Researcher: How does an antibody grip a surface where charged side chains lie beside greasy ones and exposed backbone? That is the problem posed by this site on a polyhydroxyalkanoic acid system protein from an unclassified Variovorax.

Target: MPAREIKEIDASKSKVAACLAGKLKETSYEVTTREDSVTLRSGAITLRVFDLEESTHGTLVTVYVASAFHITQSKNMLDECQAQLEGGK

Starting Fv, heavy chain (HC) and light chain (LC), each numbered sequentially: VH: QVQLLQSGAELVRPGASVTLSCKASGYNFADHFVHWVKQTPVRGLDWIGAFLLDFEYVASNQKVKGRAILTADKSSSTAYMELRSLTSEDSAVYYCTRQDKGNNLDVWGTGTTVTVSS VL: DVLMTQTPLSLPVSLGGQASISCRSSQSPLDEDGITYLEWYLQKPGQSPKLLIYKNSIRFSGVPDRFSGSGSGTDFTLKISRVETEDLGVYYCFQLGETGHTFGGGTKLEIK

Predicted complex (target, then binder):
């Protein structure tokens, strides 16, 4: 599953993960939050991954999506989390 | 209530193709996998493949790769399986079943009998 | 490509007795999140299959506690205590994998 989007958010990995997981919880899919990722699955099938990496300016998020249709949705989730987490400063 | 309504029995000749349908109701069709399962007396249940319309995601058994084409139509909430190049080995009952939020095959259709005879 | 080997093929039991069905996979259904994607289904005569157990050991809603799943690695077991006539049929194990899913060959539970 190729990388589809990369974004840096000025917040800790745990805060970024919590925001992304919150946006995904309204789906019928399974959301798993780890220190380094937030994963969207249907059973054993991975549909979307937000890979989280600590950076000098916060958290670098790399998005992997099974379908090009969902790229824009993933980008919008990242933009919303950036606004929420950076706007709270 | 969740229901899967399958198309009627098919009698086909070897080498032909058949398309089986599975009409879903009572849930959001696009965000649940639909699975297809073959059943024969000798081998029991045999998973064929699955389709997730939201992602246009297809997974299939290696034994049927290239012969089983899984599609769906959003407006009619109907899943389809086309089986190509049929042989007597394809004579079976074919079920469609949906995957629930807990990743379980919780609702099954009643099955479609396909008979391949010369 | 995961092969599921299910034993026995036929299992006669007395009413009220205990049944034990074994399933062995050629590779573990344990995923990277620590979830074992292994399920058990019952197909009663003339009916579609019904889920009993998912994630190796979790009973599906409405399934009595006399059904239990267990195992680890590549060896899994379904146990049925106090067998009733409603338990008769063919039991299948089922593994879910990233690249495909596999049923076992089935075990016919019958009253002797």
């Amino acid at each position: 599953m190729p990388a589809r989007e990369i974004k840096e958010i000025d917040a800790s990995k745990s805060k970024v993960a919590a925001c992304l997981a919150g946006k995904l919880k309204e789906t019928s899919y399974e959301v798993t939050t780890r220190e380094d990722s937030v994963t969207l699955r249907s059973g054993a099938i991975t549909l979307r991954v937000f890979d989280l990496e600590e950076s000098t300016h916060g958290t670098l998020v790399t998005v992997y999506v099974a379908s090009a249709f969902h790229i824009t949705q993933s980008k919008n989730m990242l933009d919303e989390c950036q606004a929420q987490l950076e706007g709270g400063k | 209530q969740v229901q899967l309504l399958q198309s009627g029995a098919e009698l086909v000749r070897p080498g032909a193709s058949v398309t089986l349908s599975c009409k879903a109701s009572g849930y959001n069709f696009a965000d649940h996998f639909v699975h297809w399962v073959k059943q024969t007396p000798v081998r029991g249940l045999d998973w064929i493949g699955a389709f997730l319309l939201d992602f246009e995601y297809v997974a299939s058994n290696q034994k049927v790769k290239g012969r089983a084409i899984l599609t769906a139509d959003k407006s009619s909430s109907t899943a389809y399986m086309e089986l190509r190049s049929l042989t007597s080995e394809d004579s079976a009952v074919y079920y469609c079943t949906r995957q629930d939020k807990g990743n379980n095959l919780d609702v099954w259709g009643t099955g479609t009998t396909v008979t391949v005879s010369s | 490509d995961v092969l599921m080997t299910q034993t026995p093929l036929s299992l006669p039991v007395s009413l009220g007795g205990q049944a034990s069905i074994s399933c062995r996979s050629s590779q573990s259904p344990l995923d990277e999140d620590g979830i074992t994607y292994l399920e058990w289904y019952l197909q009663k005569p003339g009916q579609s299959p019904k889920l009993l157990i998912y994630k190796n050991s979790i009973r599906f809603s409405g399934v009595p506690d006399r059904f239990s799943g267990s195992g680890s690695g590549t060896d899994f077991t379904l146990k049925i205590s106090r067998v009733e006539t409603e338990d008769l049929g063919v039991y299948y194990c089922f593994q879910l994998g990233e690249t495909g899913h596999t049923f076992g060959g089935g075990t016919k539970l019958e009253i002797k």

Modeller: The target offers charges at Glu30, Arg34 and Arg41, nonpolar surface at Tyr29, Ile45 and Leu47, and backbone around Gly43. All the structures and binding effects here are computed, not measured.

Researcher: The first trial combines HC D31Q and LC D33Y. Is that a predicted downgrade from the start?

Modeller: No, an upgrade. HC Gln31 keeps the aspartate's hydrogen bonding to target Ser28 and also reaches Thr27. LC Tyr33 gives up salt bridges to target Arg34 and Arg41, but lies against both and Thr32, and hydrogen-bonds to Thr39. Broader packing may repay the lost charge, though neither swap is isolated. This becomes the parent sequence, on which later trials build.

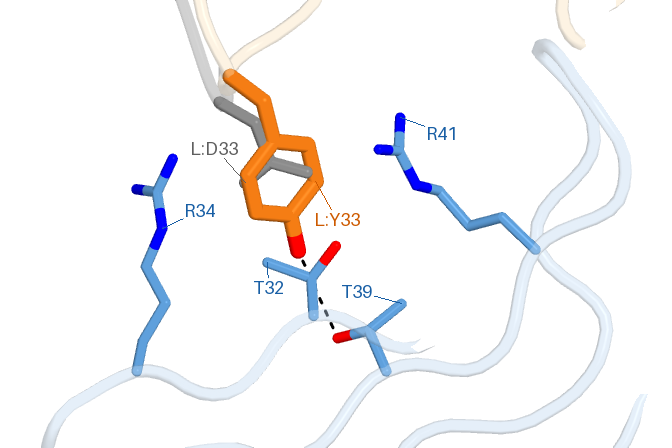
LC D33Y beside target Thr32, Arg34, Thr39 and Arg41, with the old side chain gray, the new orange and the target blue. Dashes in these pictures mark polar contacts in a single prediction; the discussion ignores those that don't recur across predictions.

Researcher: Do LC Y37W and LC L96I improve predicted binding?

Modeller: No, it's on par, so the parent sequence stays. LC Trp37 still covers target Gly43 and Ala44, but lacks the tyrosine's hydrogen bonds to Arg41 and the Gly43 backbone, which therefore seem dispensable. Either residue at LC 96 only grazes target Ala44.

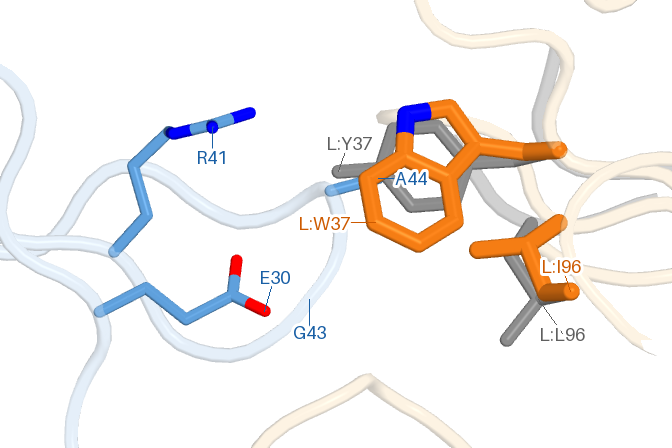
LC Y37W and L96I, with target Arg41, Gly43 and Ala44.

Researcher: With HC D54N and LC E32R, is the modelled binder stronger or weaker?

Modeller: Much weaker, with no reliable placement on the target. In the parent sequence, HC Asp54 hydrogen-bonds to target Tyr29 and His70, and LC Glu32 has a backbone hydrogen bond with Arg34. Both swaps remove a negative charge, and the new arginine might repel the target's, but either could be responsible.

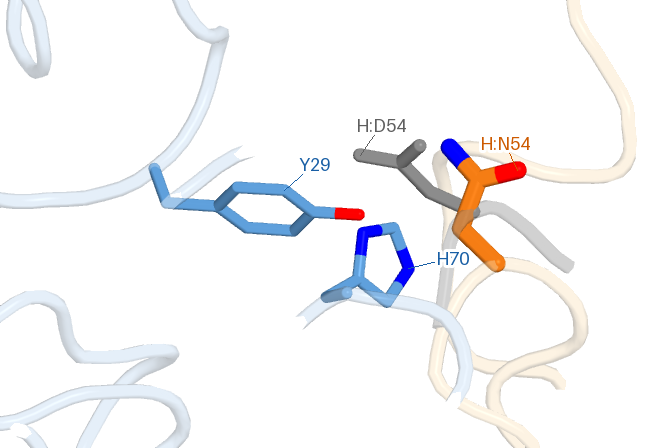
HC D54N near target Tyr29 and His70.

Researcher: Up, down or flat: predicted binding after HC D54L and LC Y37A?

Modeller: Far down, and the model cannot settle on a complex. HC Leu54 has no side-chain acceptor for target Tyr29, while LC Ala37 lacks the ring that covered Gly43 and Ala44. Both replacements of HC Asp54 accompany large drops, which suggests it matters without proving it.

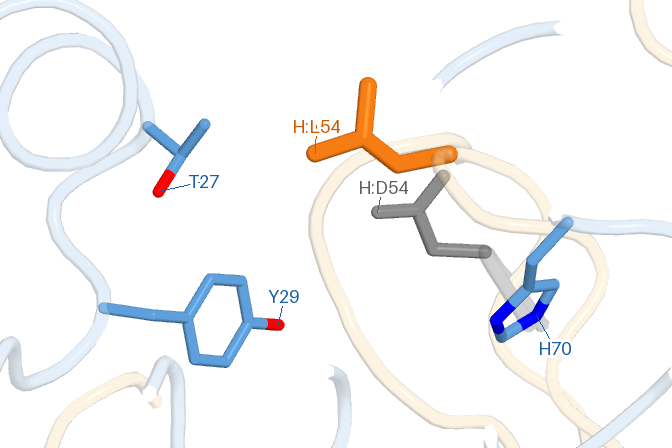
HC D54L with target Thr27, Tyr29 and His70.

Researcher: Would one anticipate weaker binding from HC F33Y with LC L96V?

Modeller: Yes, far weaker binding is anticipated, with no trustworthy pose. HC Phe33 rests against target Ser42 and Ile45, where an added hydroxyl might be crowded or buried without a partner. LC 96 hardly meets the target, although it could affect its own loop.

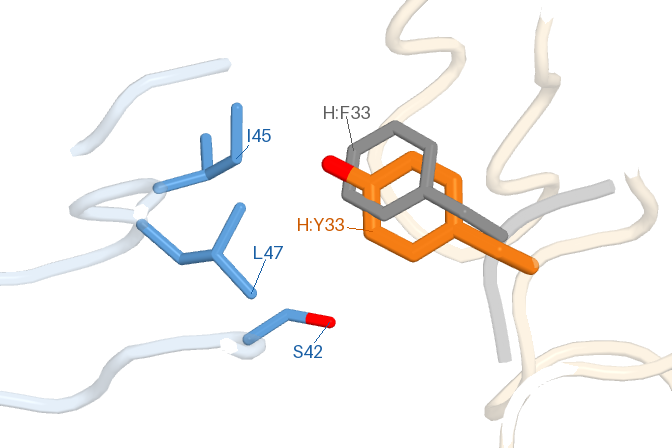
HC F33Y beside target Ser42, Ile45 and Leu47.

Researcher: Should HC L52I with LC Y37W count as a predicted downgrade?

Modeller: Yes, a large one, leaving the docking uncertain. LC Trp37 was tolerated earlier, so suspicion falls on the HC swap. HC Leu52 nestles against target Tyr29 and Leu47, and isoleucine, branching closer to the backbone, may fit differently.

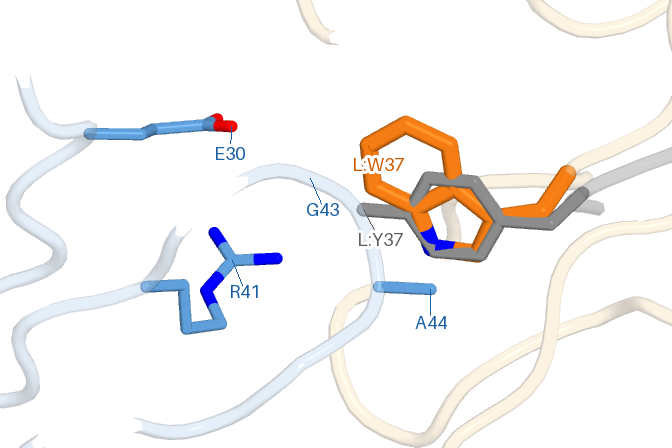
LC Y37W near target Arg41, Gly43 and Ala44.

Researcher: Is HC L52A with LC Y37F an improvement in the model?

Modeller: No, a big step backward, without a dependable pose. Alanine shortens the HC side chain that reached target Tyr29 and Leu47. LC Phe37 drops a hydroxyl that tryptophan also lacked, so the HC swap is the likelier cause.

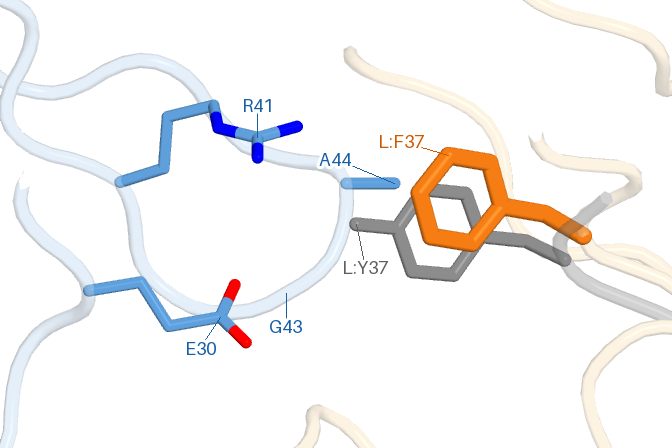
LC Y37F laid onto the parent pose, with target Arg41, Gly43 and Ala44.

Researcher: Which describes HC Y57N with LC Y33N, a stronger predicted binder or a weaker one?

Modeller: A far weaker one, with no convincing complex. Two rings go at once: HC Tyr57 lay on target Ile45 and Ala66, and LC Tyr33 on Thr32, Arg34 and Arg41. Asparagine offers much less surface, but the two losses cannot be separated.

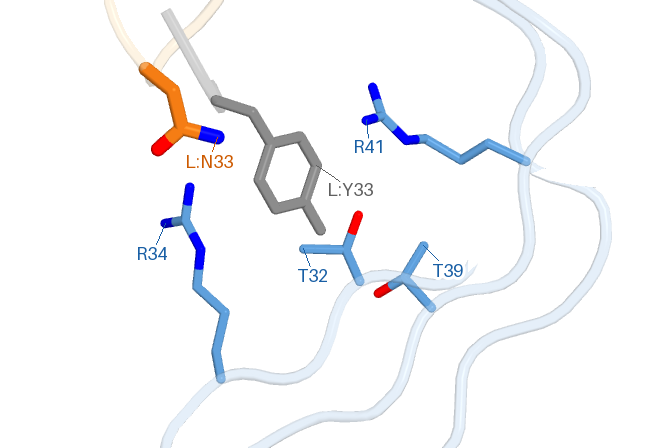
LC Y33N laid onto the parent pose, with target Thr32, Arg34, Thr39 and Arg41.

Researcher: Where does computed binding go after HC Q31K and LC Y33D?

Modeller: Sharply down, and no pose is credible. LC Asp33 restores a residue that formed salt bridges in the starting complex, so it seems an incomplete explanation. HC Lys31 may be unable to reproduce the glutamine's hydrogen bonds to target Ser28.

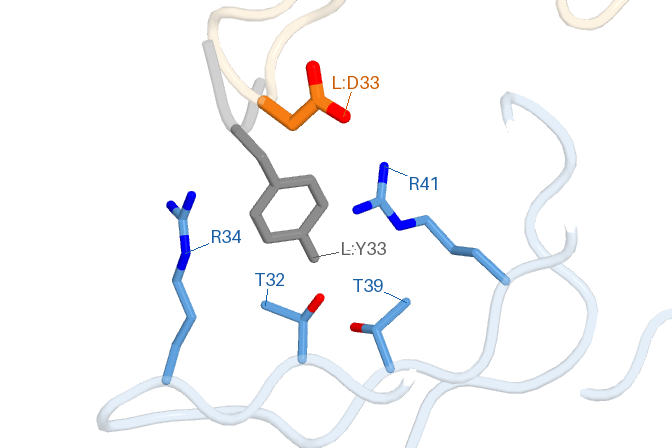
LC Y33D laid onto the parent pose, with target Arg34 and Arg41.

Researcher: Should we expect HC F55Y with LC Y37N to bind less well?

Modeller: No, comparable binding is expected, and the parent sequence is unchanged. HC Tyr55 keeps the phenylalanine's packing on target Tyr29, Leu47, Ser67 and His70, and gains a hydrogen bond to Arg48. LC Asn37 loses all lasting contact with the target. A gain may offset a loss, or both may matter little.

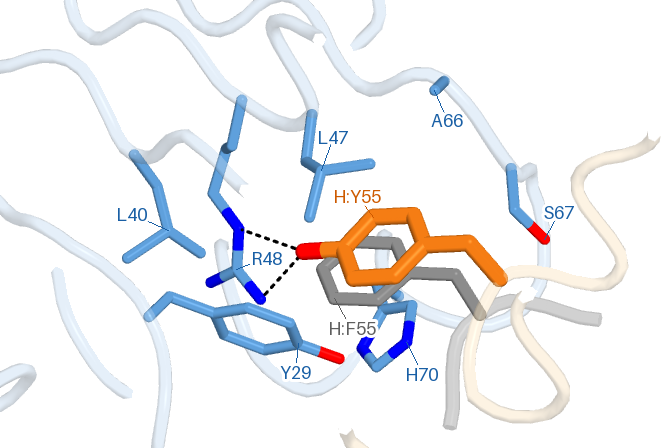
HC F55Y among target Tyr29, Leu47, Arg48, Ser67 and His70.

Researcher: Is HC F55L with LC L96F a downgrade in the predictions?

Modeller: Yes, a severe one, with no secure placement. HC Leu55 remains hydrophobic but lacks the flat ring that spanned target Tyr29, Leu47 and His70. That may be the cause, though the bulkier LC Phe96 could also disturb nearby loops.

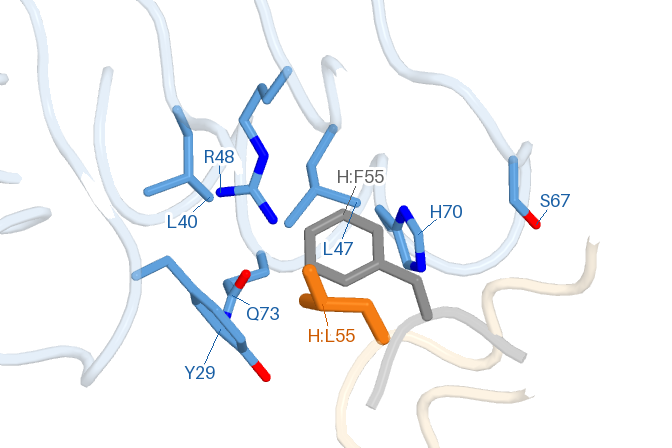
HC F55L with target Tyr29, Leu47, Ser67 and His70.

Researcher: Do HC Q99Y and LC L96S improve on the parent sequence?

Modeller: Yes, a large predicted improvement, and this becomes the parent sequence. HC Gln99, in CDR-H3, hydrogen-bonded to target Ser42. The tyrosine lies across Glu30, Ser42 and Gly43, hydrogen-bonding to Glu30 and the Gly43 backbone. HC Lys101 gains hydrogen bonds to the backbone of target Thr27 and Tyr29, and LC Glu32 pairs with Arg34, though some contacts elsewhere lapse. LC Ser96 still only brushes target Ala44, so the contacts point to the tyrosine without isolating it.

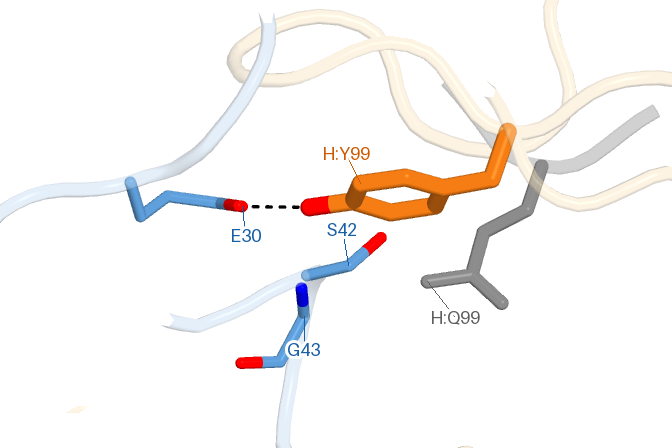
HC Q99Y with target Glu30, Ser42 and Gly43.

Researcher: Stronger or weaker in the model: HC K101G with LC Y33N?

Modeller: Weaker. HC Gly101 loses the lysine's hydrogen bonds to the target backbone and most of its packing along Ser28, Tyr29 and Glu30. HC Tyr99 also loses its hydrogen bond to target Glu30. LC Asn33 hydrogen-bonds to target Arg34 but gives up the ring's broad packing.

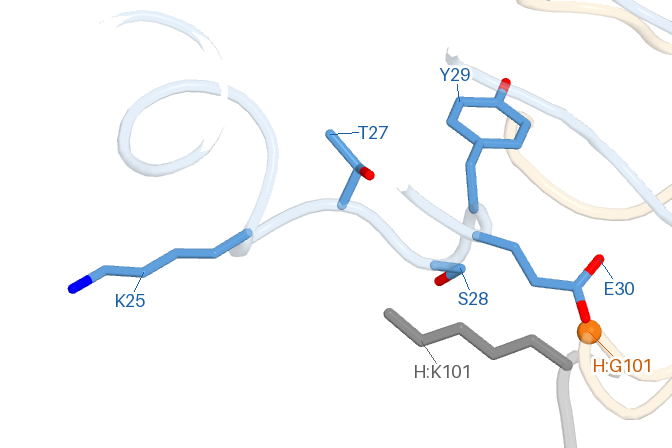
HC K101G beside target Thr27, Ser28, Tyr29 and Glu30.

Researcher: Up, down or flat for predicted binding with HC Y99Q and HC K101G?

Modeller: Down. HC Gln99 returns to hydrogen-bonding with target Ser42, and HC Gly101 scarcely reaches Ser28. HC Gly102 and Asn103 find contacts around target Gly43 and Ala44, evidently too little to compensate, and LC Glu32 loses its salt bridge. Both declines involving K101G fit a useful role for the lysine, though each has a second swap.

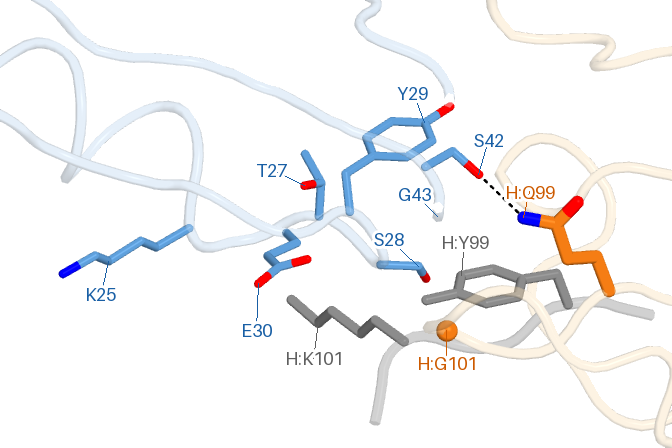
HC Y99Q and K101G, with target Ser28, Tyr29, Glu30, Ser42 and Gly43.

Researcher: Would one anticipate poorer binding with HC L52G and HC E56M?

Modeller: Yes, weaker binding is anticipated. HC Gly52 leaves target Tyr29 and Leu47, although HC Phe33 now touches the latter. HC Met56 does not keep the glutamate's contact with target Phe69. The drop is milder than with isoleucine or alanine at HC 52. The contacts do not clearly explain why, and the parent sequence and accompanying swaps differ.

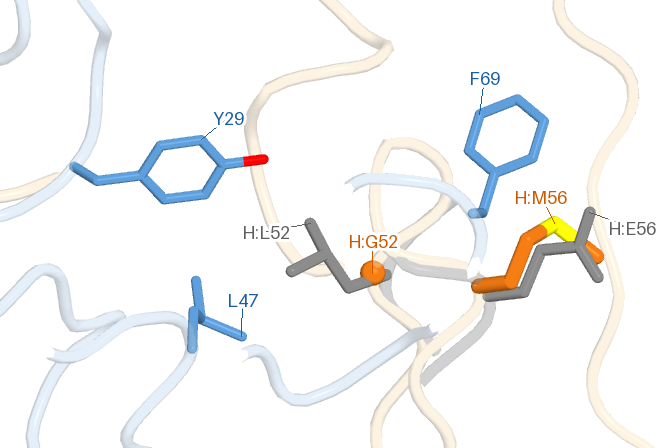
HC L52G and E56M, with target Tyr29, Leu47 and Phe69.

Researcher: Is HC F33S with LC Y37L a predicted downgrade?

Modeller: Yes, a large one, with no reliable complex. HC Ser33 removes the ring from target Ser42 and Ile45, and LC Leu37 cannot make the tyrosine's hydrogen bonds. Since LC 37 has tolerated quite different residues, the HC swap is more suspect.

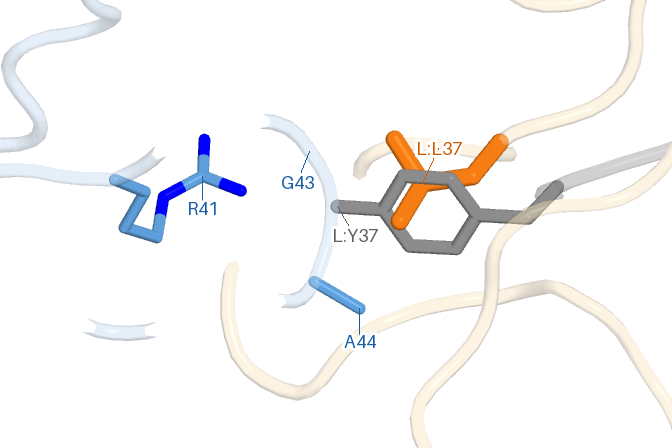
LC Y37L near target Arg41, Gly43 and Ala44.

Researcher: Which design comes out best overall?

Modeller: The one carrying HC D31Q and Q99Y with LC D33Y and L96S. It is predicted to bind far better than the start, with moderate confidence in the interface.

Its sequence: VH: QVQLLQSGAELVRPGASVTLSCKASGYNFAQHFVHWVKQTPVRGLDWIGAFLLDFEYVASNQKVKGRAILTADKSSSTAYMELRSLTSEDSAVYYCTRYDKGNNLDVWGTGTTVTVSS VL: DVLMTQTPLSLPVSLGGQASISCRSSQSPLDEYGITYLEWYLQKPGQSPKLLIYKNSIRFSGVPDRFSGSGSGTDFTLKISRVETEDLGVYYCFQSGETGHTFGGGTKLEIK

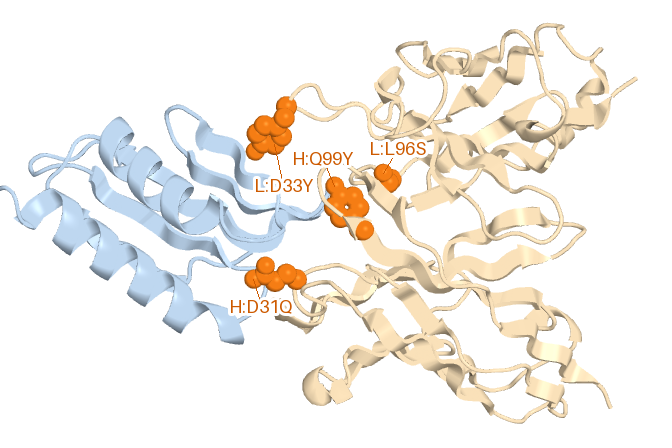
The final complex, with the target pale blue, the binder pale orange and side chains that differ from the start as orange spheres.

Researcher: What does this target want from a binder?

Modeller: The predictions favor a hydrophobic core of HC Phe33, Leu52, an aromatic ring at 55 and Tyr57, covering target Tyr29, Ile45 and Leu47. Around it they favor hydrogen bonding: HC Gln31 to target Ser28, HC Asp54 to Tyr29 and His70, HC Tyr99 to Glu30 and Gly43, and HC Lys101 to the nearby backbone. The target's arginines suit LC Tyr33 alongside acidic LC Asp31 and Glu32.

LC 37 and 96 appear more permissive, though not every replacement there fares well. The predictions argue against shrinking or reshaping the core side chains, adding a hydroxyl at HC 33, trimming HC Lys101, or placing positive charge at HC 31 or LC 32. Because the swaps come in pairs, each of these preferences remains an inference.